A nanobody against a Flavobacteriaceae sorting domain protein

The nanobody covered a surface of strands and loops on its target, a secretion system C-terminal sorting domain-containing protein from Flavobacteriaceae. Hydrophobic side chains lay there beside arginines, lysines and exposed backbone. All structures and outcomes described here were computed, and none was measured.

Target sequence: MLGGSTAFAQSGLRYNNEPRYANQNIEGLSIYPNPAVSNGKLYIESTKNEPKEVELYNVVGKKVFTTTVNNRELNLPYSVNAGIYIMKIKESNATATRKIVVK

Starting nanobody: EVQLVESGGGVVQPGRSLRLSCAASGFSVSDDDMHWVRQAPGKGLEWIGNIMTDGDTFYNPSLKSLVTISRDDSTNTLYLQMNSLRAEDTAIYYCARLQVDYINDDDEDITISWGKGTLVTVSS

Predicted starting complex, target first:
């Protein structure tokens, strides 16, 4: 899987997880609240409710936050300011990408 | 074909104001979240702010009092107003389009595209 951090010199950035053949959808994925609140909590749920690897990228492709979510709760640190972010989630062999608004 | 063309850059004295433009084609600026980012010499990319489809704006806290983002739907143009320019504001400024395509209820395909940028040099 290609990371989201690249030089901002050319064409563009694409945030999807290459579900070419091995990756599957995270069934029942629910992320709330969205908009989220800076320094607040997010809840990430799915049908399987297994541990999830979560990466948060800003719009210029820099990873600003990463964590493992074991019990559906994610605490946004103070360093994640108001703005638009791209969240990449991996659960077992499944992956997903979501736009997250932080107010 | 989607295009974003930034303009309005140039050499400007410290303390002055400058308005940059981003002419968009192939889509309406009101249909996607639009962003301004910049890259100073030898530095990484820095997000400046955005304007959402509903008109709400968000700004980098360090720049919030110095910049304003707006758009003109009739000319399909995005603007960045910068005030009280300082040498540290010297950078290439890019406008960017954030597209969301919904694959299904659980997944999104997100694409960010940008123009070639416009150079702003703040020098006395």
């Amino acid at each position: 899987m290609l990371g989201g951090s690249t030089a901002f010199a050319q064409s563009g950035l694409r945030y999807n997880n290459e579900p070419r053949y091995a990756n599957q959808n995270i069934e029942g994925l629910s992320i709330y609240p969205n908009p989220a609140v800076s320094n607040g909590k997010l809840y990430i749920e799915s049908t399987k409710n297994e541990p999830k690897e979560v990466e948060l990228y800003n719009v210029v492709g820099k990873k600003v936050f990463t964590t493992t979510v074991n019990n559906r709760e994610l605490n946004l640190p103070y360093s994640v300011n108001a703005g638009i972010y791209i969240m990449k989630i991996k659960e077992s062999n499944a992956t997903a990408t979501r736009k997250i608004v932080v107010k | 074909e989607v295009q974003l063309v930034e303009s309005g850059g140039g050499v400007v004295q410290p303390g002055r104001s400058l308005r940059l433009s981003c002419a968009a084609s192939g889509f309406s600026v009101s249909d996607d979240d639009m962003h301004w980012v910049r890259q100073a010499p030898g530095k990484g990319l820095e997000w400046i702010g955005n304007i959402m489809t509903d008109g709400d704006t968000f700004y980098n806290p360090s720049l919030k009092s110095l910049v304003t983002i707006s758009r003109d739907d009739s000319t399909n143009t995005l603007y960045l107003q910068m005030n009280s320019l300082r040498a540290e504001d010297t950078a290439i400024y890019y406008c960017a389009r954030l597209q969301v395509d919904y694959i299904n209820d659980d997944d999104e395909d997100i694409t960010i595209s940008w123009g070639k940028g416009t150079l702003v040099t703040v020098s006395s």

Residues are numbered sequentially along each chain, not by an antibody scheme. The binder's framework covered target Phe8, Val59 and Val60, while its CDR3 loop followed target Ala96 to Lys99. Each design was made from, and compared with, the best so far, called the reference.

The first design, M52R/V100Y, changed binder residues resting against target Ile84 and Lys99, respectively. The predicted effect was strongly negative. No reliable pose emerged, so contacts could not explain the result.

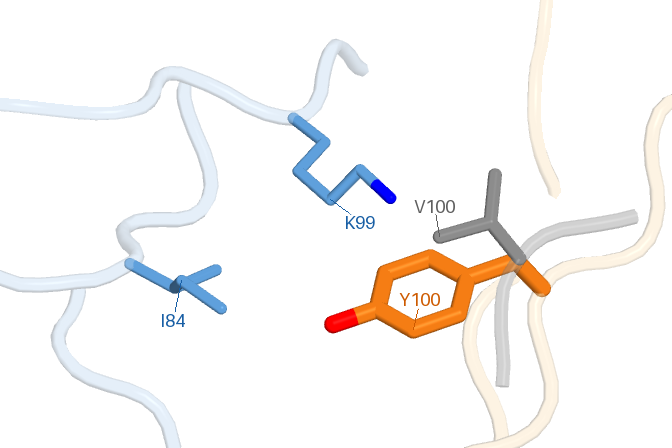
V100Y near target Ile84 and Lys99, with the old side chain gray, the new one orange and target residues blue. These views use one predicted model apiece and draw its polar contacts as dashes; a bond that most other predictions lack is treated as absent in the text.

D106Y replaced a CDR3 aspartate that hydrogen-bonded to target Asn25, Leu29 and Arg98 but lay close to the acidic Glu27. The predicted effect was positive, and this became the reference. Tyrosine lay along target Glu27, Gly28 and Leu29, probably relieving repulsion while covering the loop. Binder Asp56 and Glu108 gained salt bridges, although Ile110 and Ile112 lost backbone hydrogen bonds.

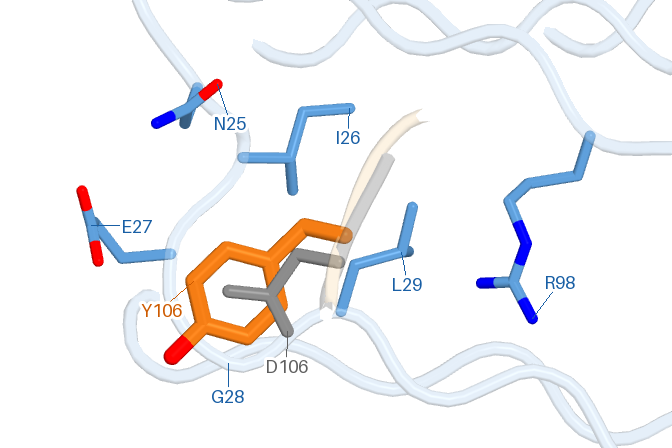
D106Y beside target Asn25 to Leu29 and Arg98.

In N50D/D107V, the old asparagine had grazed target Ile84, while the aspartate had touched Ala96 and hydrogen-bonded to the Thr97 backbone. The pair had a strongly negative predicted effect. Binder Asp50 settled against Ile84, but Val107 made only faint contacts. A charge beside a hydrophobic residue and a lost hydrogen bond were both plausible costs.

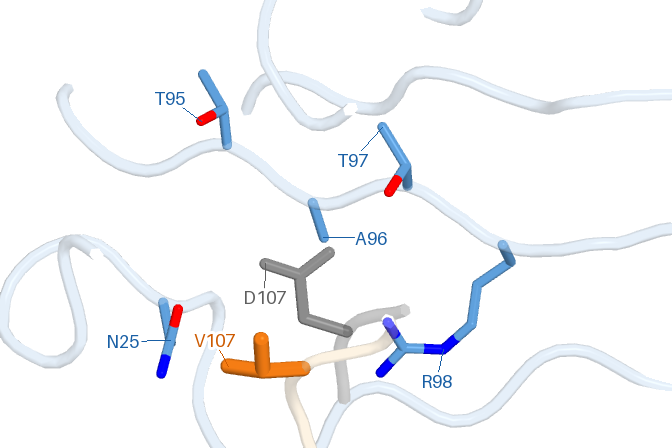
D107V with target Asn25 and Thr95 to Arg98.

N104S/Y106D altered the asparagine bonded to target Asn25 and the tyrosine covering the neighboring loop. Its predicted effect was strongly negative. The pose shifted, serine scarcely reached Asn25, and salt bridges to target Arg98 and Lys103 disappeared. Returning an acid to the vicinity of target Glu27 probably contributed.

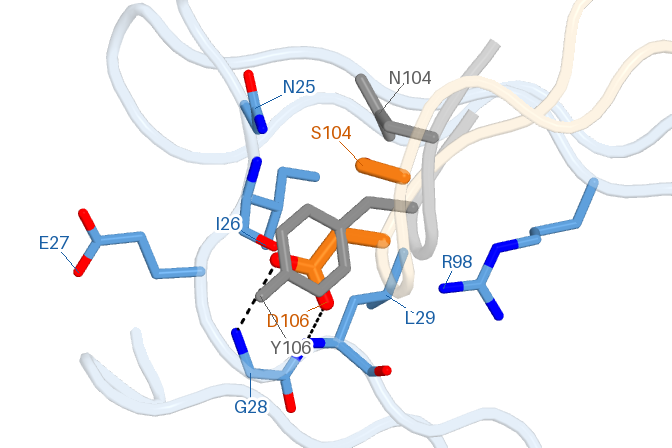
Y106D and N104S beside target Asn25 to Leu29 and Arg98.

D107I/I110Y replaced the aspartate bonded to target Thr97 and an isoleucine nestled among Ile86, Thr97, Arg98 and Lys99. A large negative effect was predicted. In a shifted pose, binder Tyr110 kept only Ile86, Ile107 hardly met the target, and Tyr106 left its loop. The bulkier ring or the missing hydrogen bond may have dislodged CDR3.

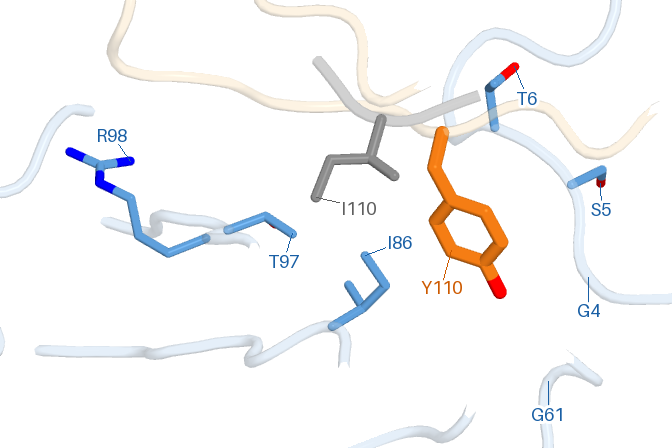
I110Y with target residues including Ile86, Thr97 and Arg98.

N104H/Y106H put histidines at the positions contacting target Asn25 and Glu27 to Leu29. The effect was predicted to be negative. The pose moved, binder His104 had no stable partner, and His106 met target Asn25 and Arg98 instead, suggesting that the smaller, more polar ring covered the loop less well.

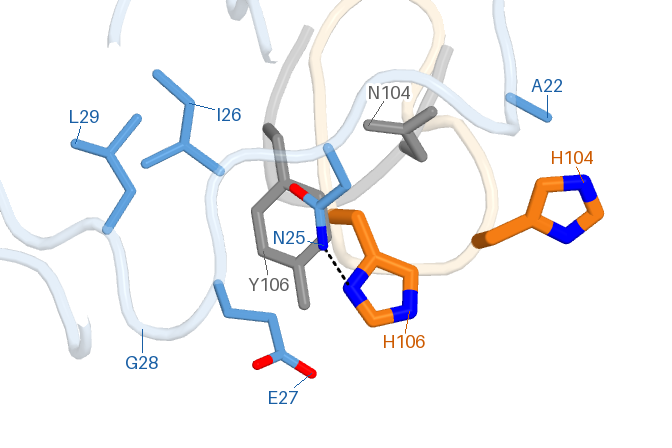
Y106H and N104H near target Ala22 and Asn25 to Leu29.

D107Y changed only the aspartate that met target Ala96 and the Thr97 backbone. Here the predicted effect was strongly negative. Tyrosine merely brushed target Arg20, Asn25 and Arg98, while binder Asn104 lost its hydrogen bond and Tyr106 lost target Leu29. The short hydrogen-bond acceptor apparently helped position its neighbors.

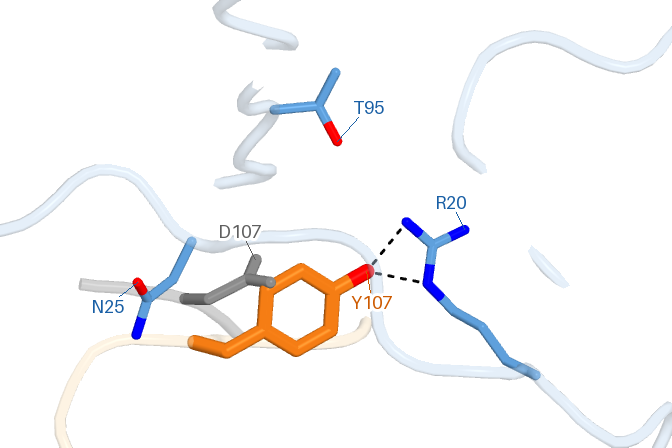
D107Y near target Arg20, Asn25 and Thr95, with the old binder laid onto the new pose.

N104P/E108A removed the amide bonded to target Asn25 and a glutamate that formed a salt bridge with Arg98 and hydrogen bonds to the Thr97 and Lys99 backbone. The computed effect was large and negative. Neither new residue held the target firmly, and binder Tyr106 lost its loop contacts. Missing hydrogen bonds or proline's rigid backbone could have been responsible.

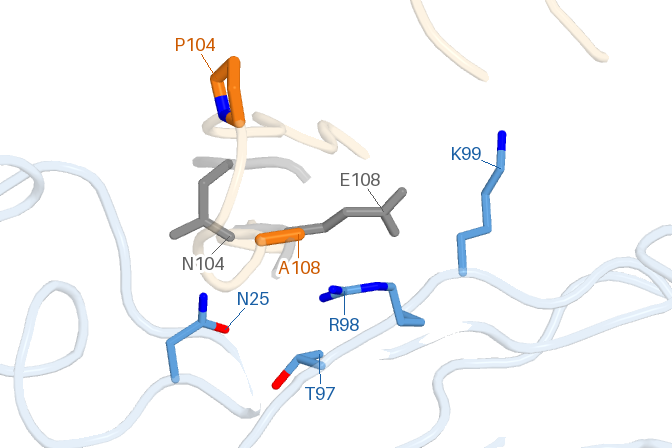
E108A and N104P with target Asn25 and Thr97 to Lys99.

D105S/Y106R exchanged an aspartate in slight contact with target Leu29 and Arg98, together with the loop-covering tyrosine. The predicted effect was negative. Arginine paired with target Glu27, but the pose shifted and binder Glu108 lost its bonds to target Thr97 and Arg98. Matching one charge seemingly did not repay those losses.

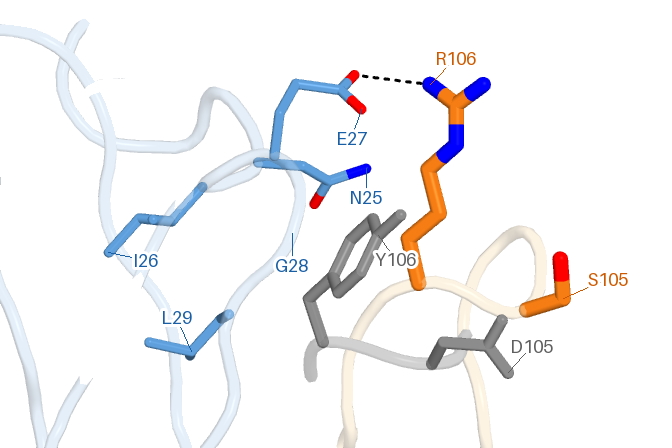
Y106R and D105S beside target Asn25 to Leu29.

D33Y/N104L replaced the CDR1 salt-bridge partner of target Lys99 and the hydrogen-bond partner of Asn25. Together they had a strongly negative predicted effect. Binder Tyr33 touched target Ile84 and hydrogen-bonded to Lys99, but Leu104 found no lasting contact and Tyr106 lost much of its loop. Either lost polar pairing may have mattered.

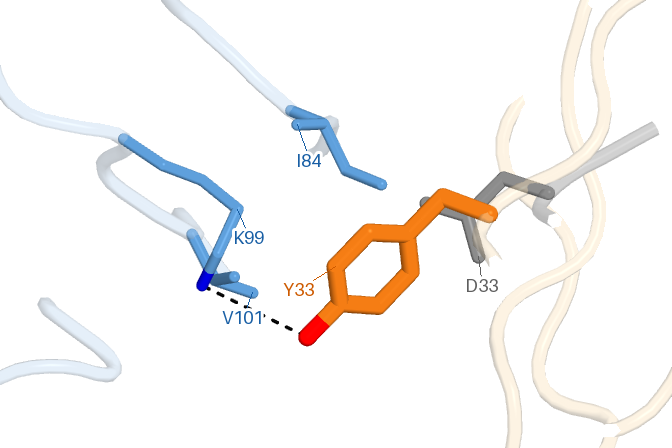
D33Y with target Ile84, Lys99 and Val101.

D33G/I112N changed the same partner of target Lys99 and an isoleucine that lightly touched Phe8 and Val59. The predicted effect was strongly negative. The binder could not be placed with confidence, leaving the cause unresolved.

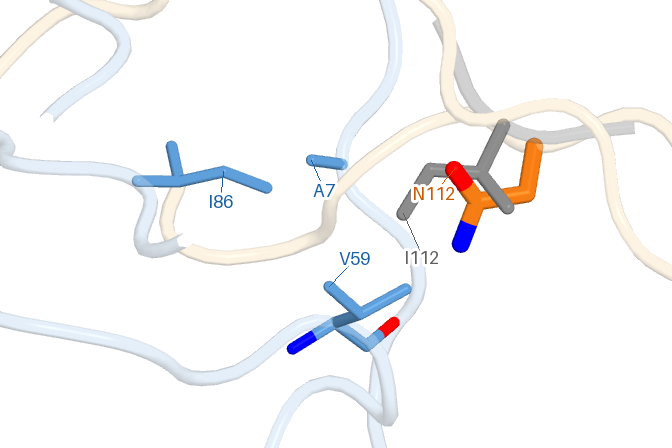
I112N near target Ala7, Val59 and Ile86, with the variant laid onto the earlier design's pose.

D107L/I110L placed leucines at the position bonded to target Thr97 and the one lodged between Ile86 and that strand. A negative effect was predicted. Binder Leu110 kept the strand and gained a backbone bond to target Arg14, but lost Ile86. Binder Leu107 and Glu108 both lacked the former bonds to Thr97, which was perhaps the greater cost.

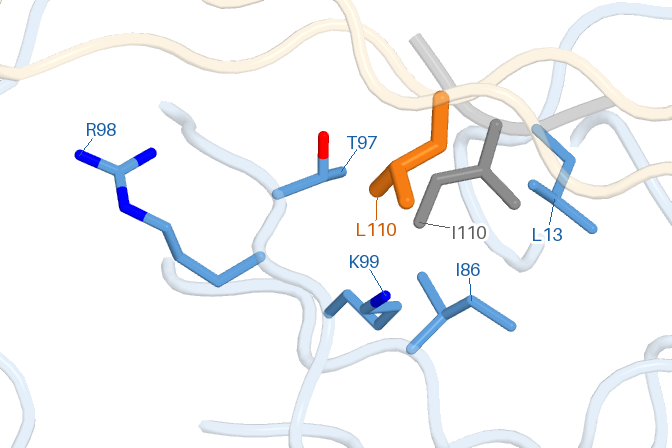
I110L among target Leu13, Ile86 and Thr97 to Lys99.

F58L/Q99N changed a CDR2 phenylalanine lying against target Ala82, Gly83, Val101 and Lys103, and a CDR3 glutamine with no stable target contact. The predicted effect was positive, making this the reference. Leucine touched only Gly83 and asparagine remained free, but binder Trp47, Leu98 and Thr111 gained contacts with target Gly83, Ile86 and Tyr15, respectively. Smaller side chains may have let the surfaces settle together, though neither substitution was tested alone.

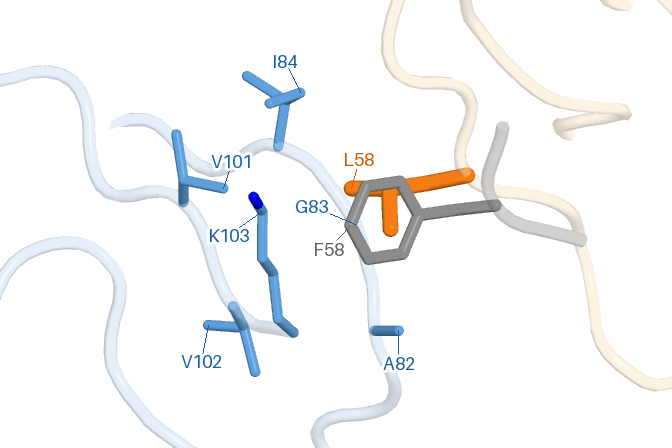
F58L beside target Ala82 to Ile84 and Val101 to Lys103.

Y102D/E108Q replaced a tyrosine without a steady target partner and the glutamate paired with target Arg98. With a positive predicted effect, it became the reference. Glutamine gave up the salt bridge but kept the hydrogen bonds to target Thr97 and Lys99, and binder Tyr106 gained a backbone bond to Arg98. Binder Asp102 made no stable contact, so the interface offered no clear explanation.

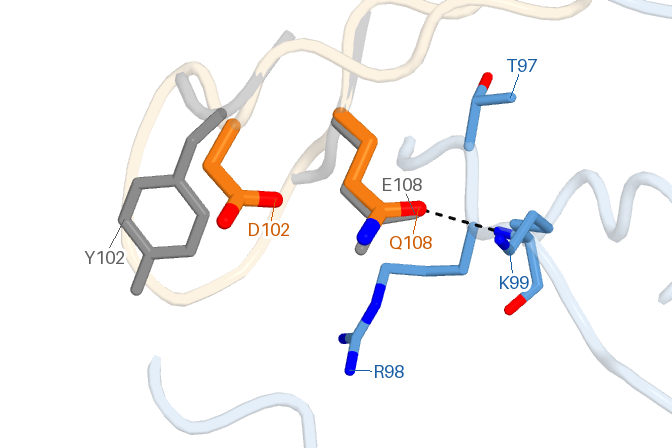
E108Q and Y102D with target Thr97 to Lys99.

Q108E reverted the glutamine lying along target Thr97 to Lys99. The predicted effect was neutral, and the reference kept glutamine. The salt bridge to target Arg98 returned as the backbone bond from binder Tyr106 disappeared. Charge here thus seemed dispensable, pointing to Y102D as the likelier source of the preceding gain.

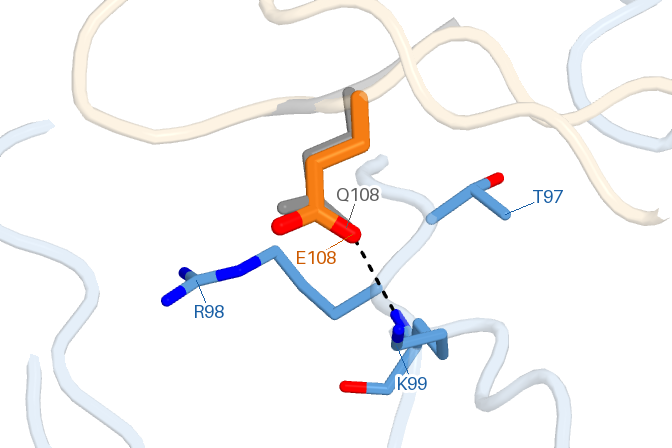
Q108E beside target Thr97, Arg98 and Lys99.

D56N/S113H altered the salt-bridge partner of target Lys103 and a serine that just reached Asn16. Essentially no effect was predicted, and the reference stood. Asparagine let go of the lysine while histidine hydrogen-bonded to Asn16. The changes may have cancelled, or each mattered little.

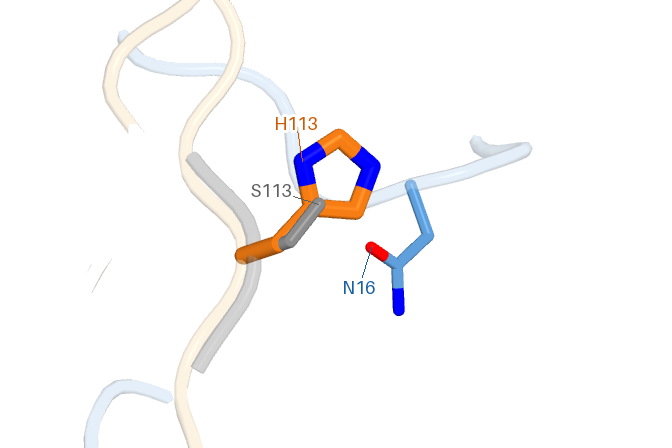
S113H beside target Asn16.

L98F/D107L changed a leucine touching target Lys99 and the aspartate that now engaged target Arg20 and Asn23 as well as Ala96 and Thr97. The predicted effect was negative. Phenylalanine added target Val59, Ile84 and Ile86, but binder Leu107 retained only Ala96. Extra hydrophobic contact apparently could not replace the aspartate's salt bridge and hydrogen bonds.

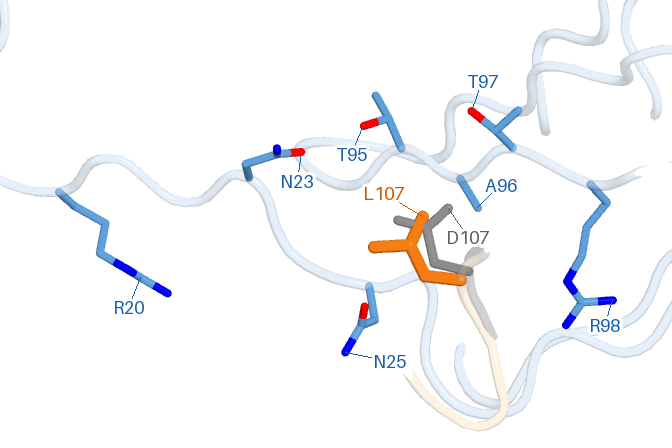
D107L with target Arg20, Asn23, Asn25 and Thr95 to Arg98.

D56Y replaced only the aspartate paired with target Lys103. Its predicted effect was neutral, and it was not retained. Tyrosine leaned against the lysine, suggesting that this salt bridge was replaceable.

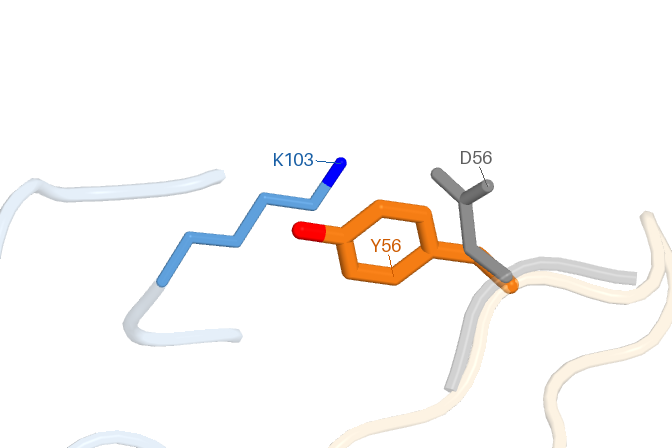
D56Y beside target Lys103.

The best design carried F58L/Q99N/Y102D/D106Y/E108Q. Relative to the start, the predicted effect was strongly positive, and the interface was modelled with confidence.

Final nanobody: EVQLVESGGGVVQPGRSLRLSCAASGFSVSDDDMHWVRQAPGKGLEWIGNIMTDGDTLYNPSLKSLVTISRDDSTNTLYLQMNSLRAEDTAIYYCARLNVDDINDYDQDITISWGKGTLVTVSS

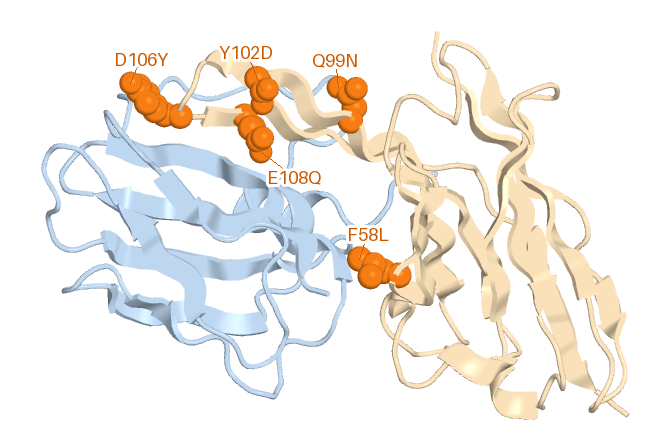
The final complex, with the target pale blue, the binder pale orange and side chains that differ from the start as orange spheres.

The predictions favored a binder whose CDR3 followed the target strand from Ala96 to Lys99. On the binder, that meant tyrosine at 106 to cover the neighboring loop, aspartate at 107 for its polar bonds, and glutamine or glutamate at 108 to reach the strand's backbone. Leu58 with Asn99 was also favored, as probably was Asp102, while position 56 tolerated change. Binder Asp33, Asn104 and Ile110 supplied a salt bridge, a hydrogen bond and aliphatic packing, and seemed worth keeping, although they were altered only alongside other positions. The predictions argued against hydrophobic or aromatic residues at 107, against trading Tyr106 for a charged residue or histidine, and against new contacts gained at the expense of hydrogen bonds to the strand.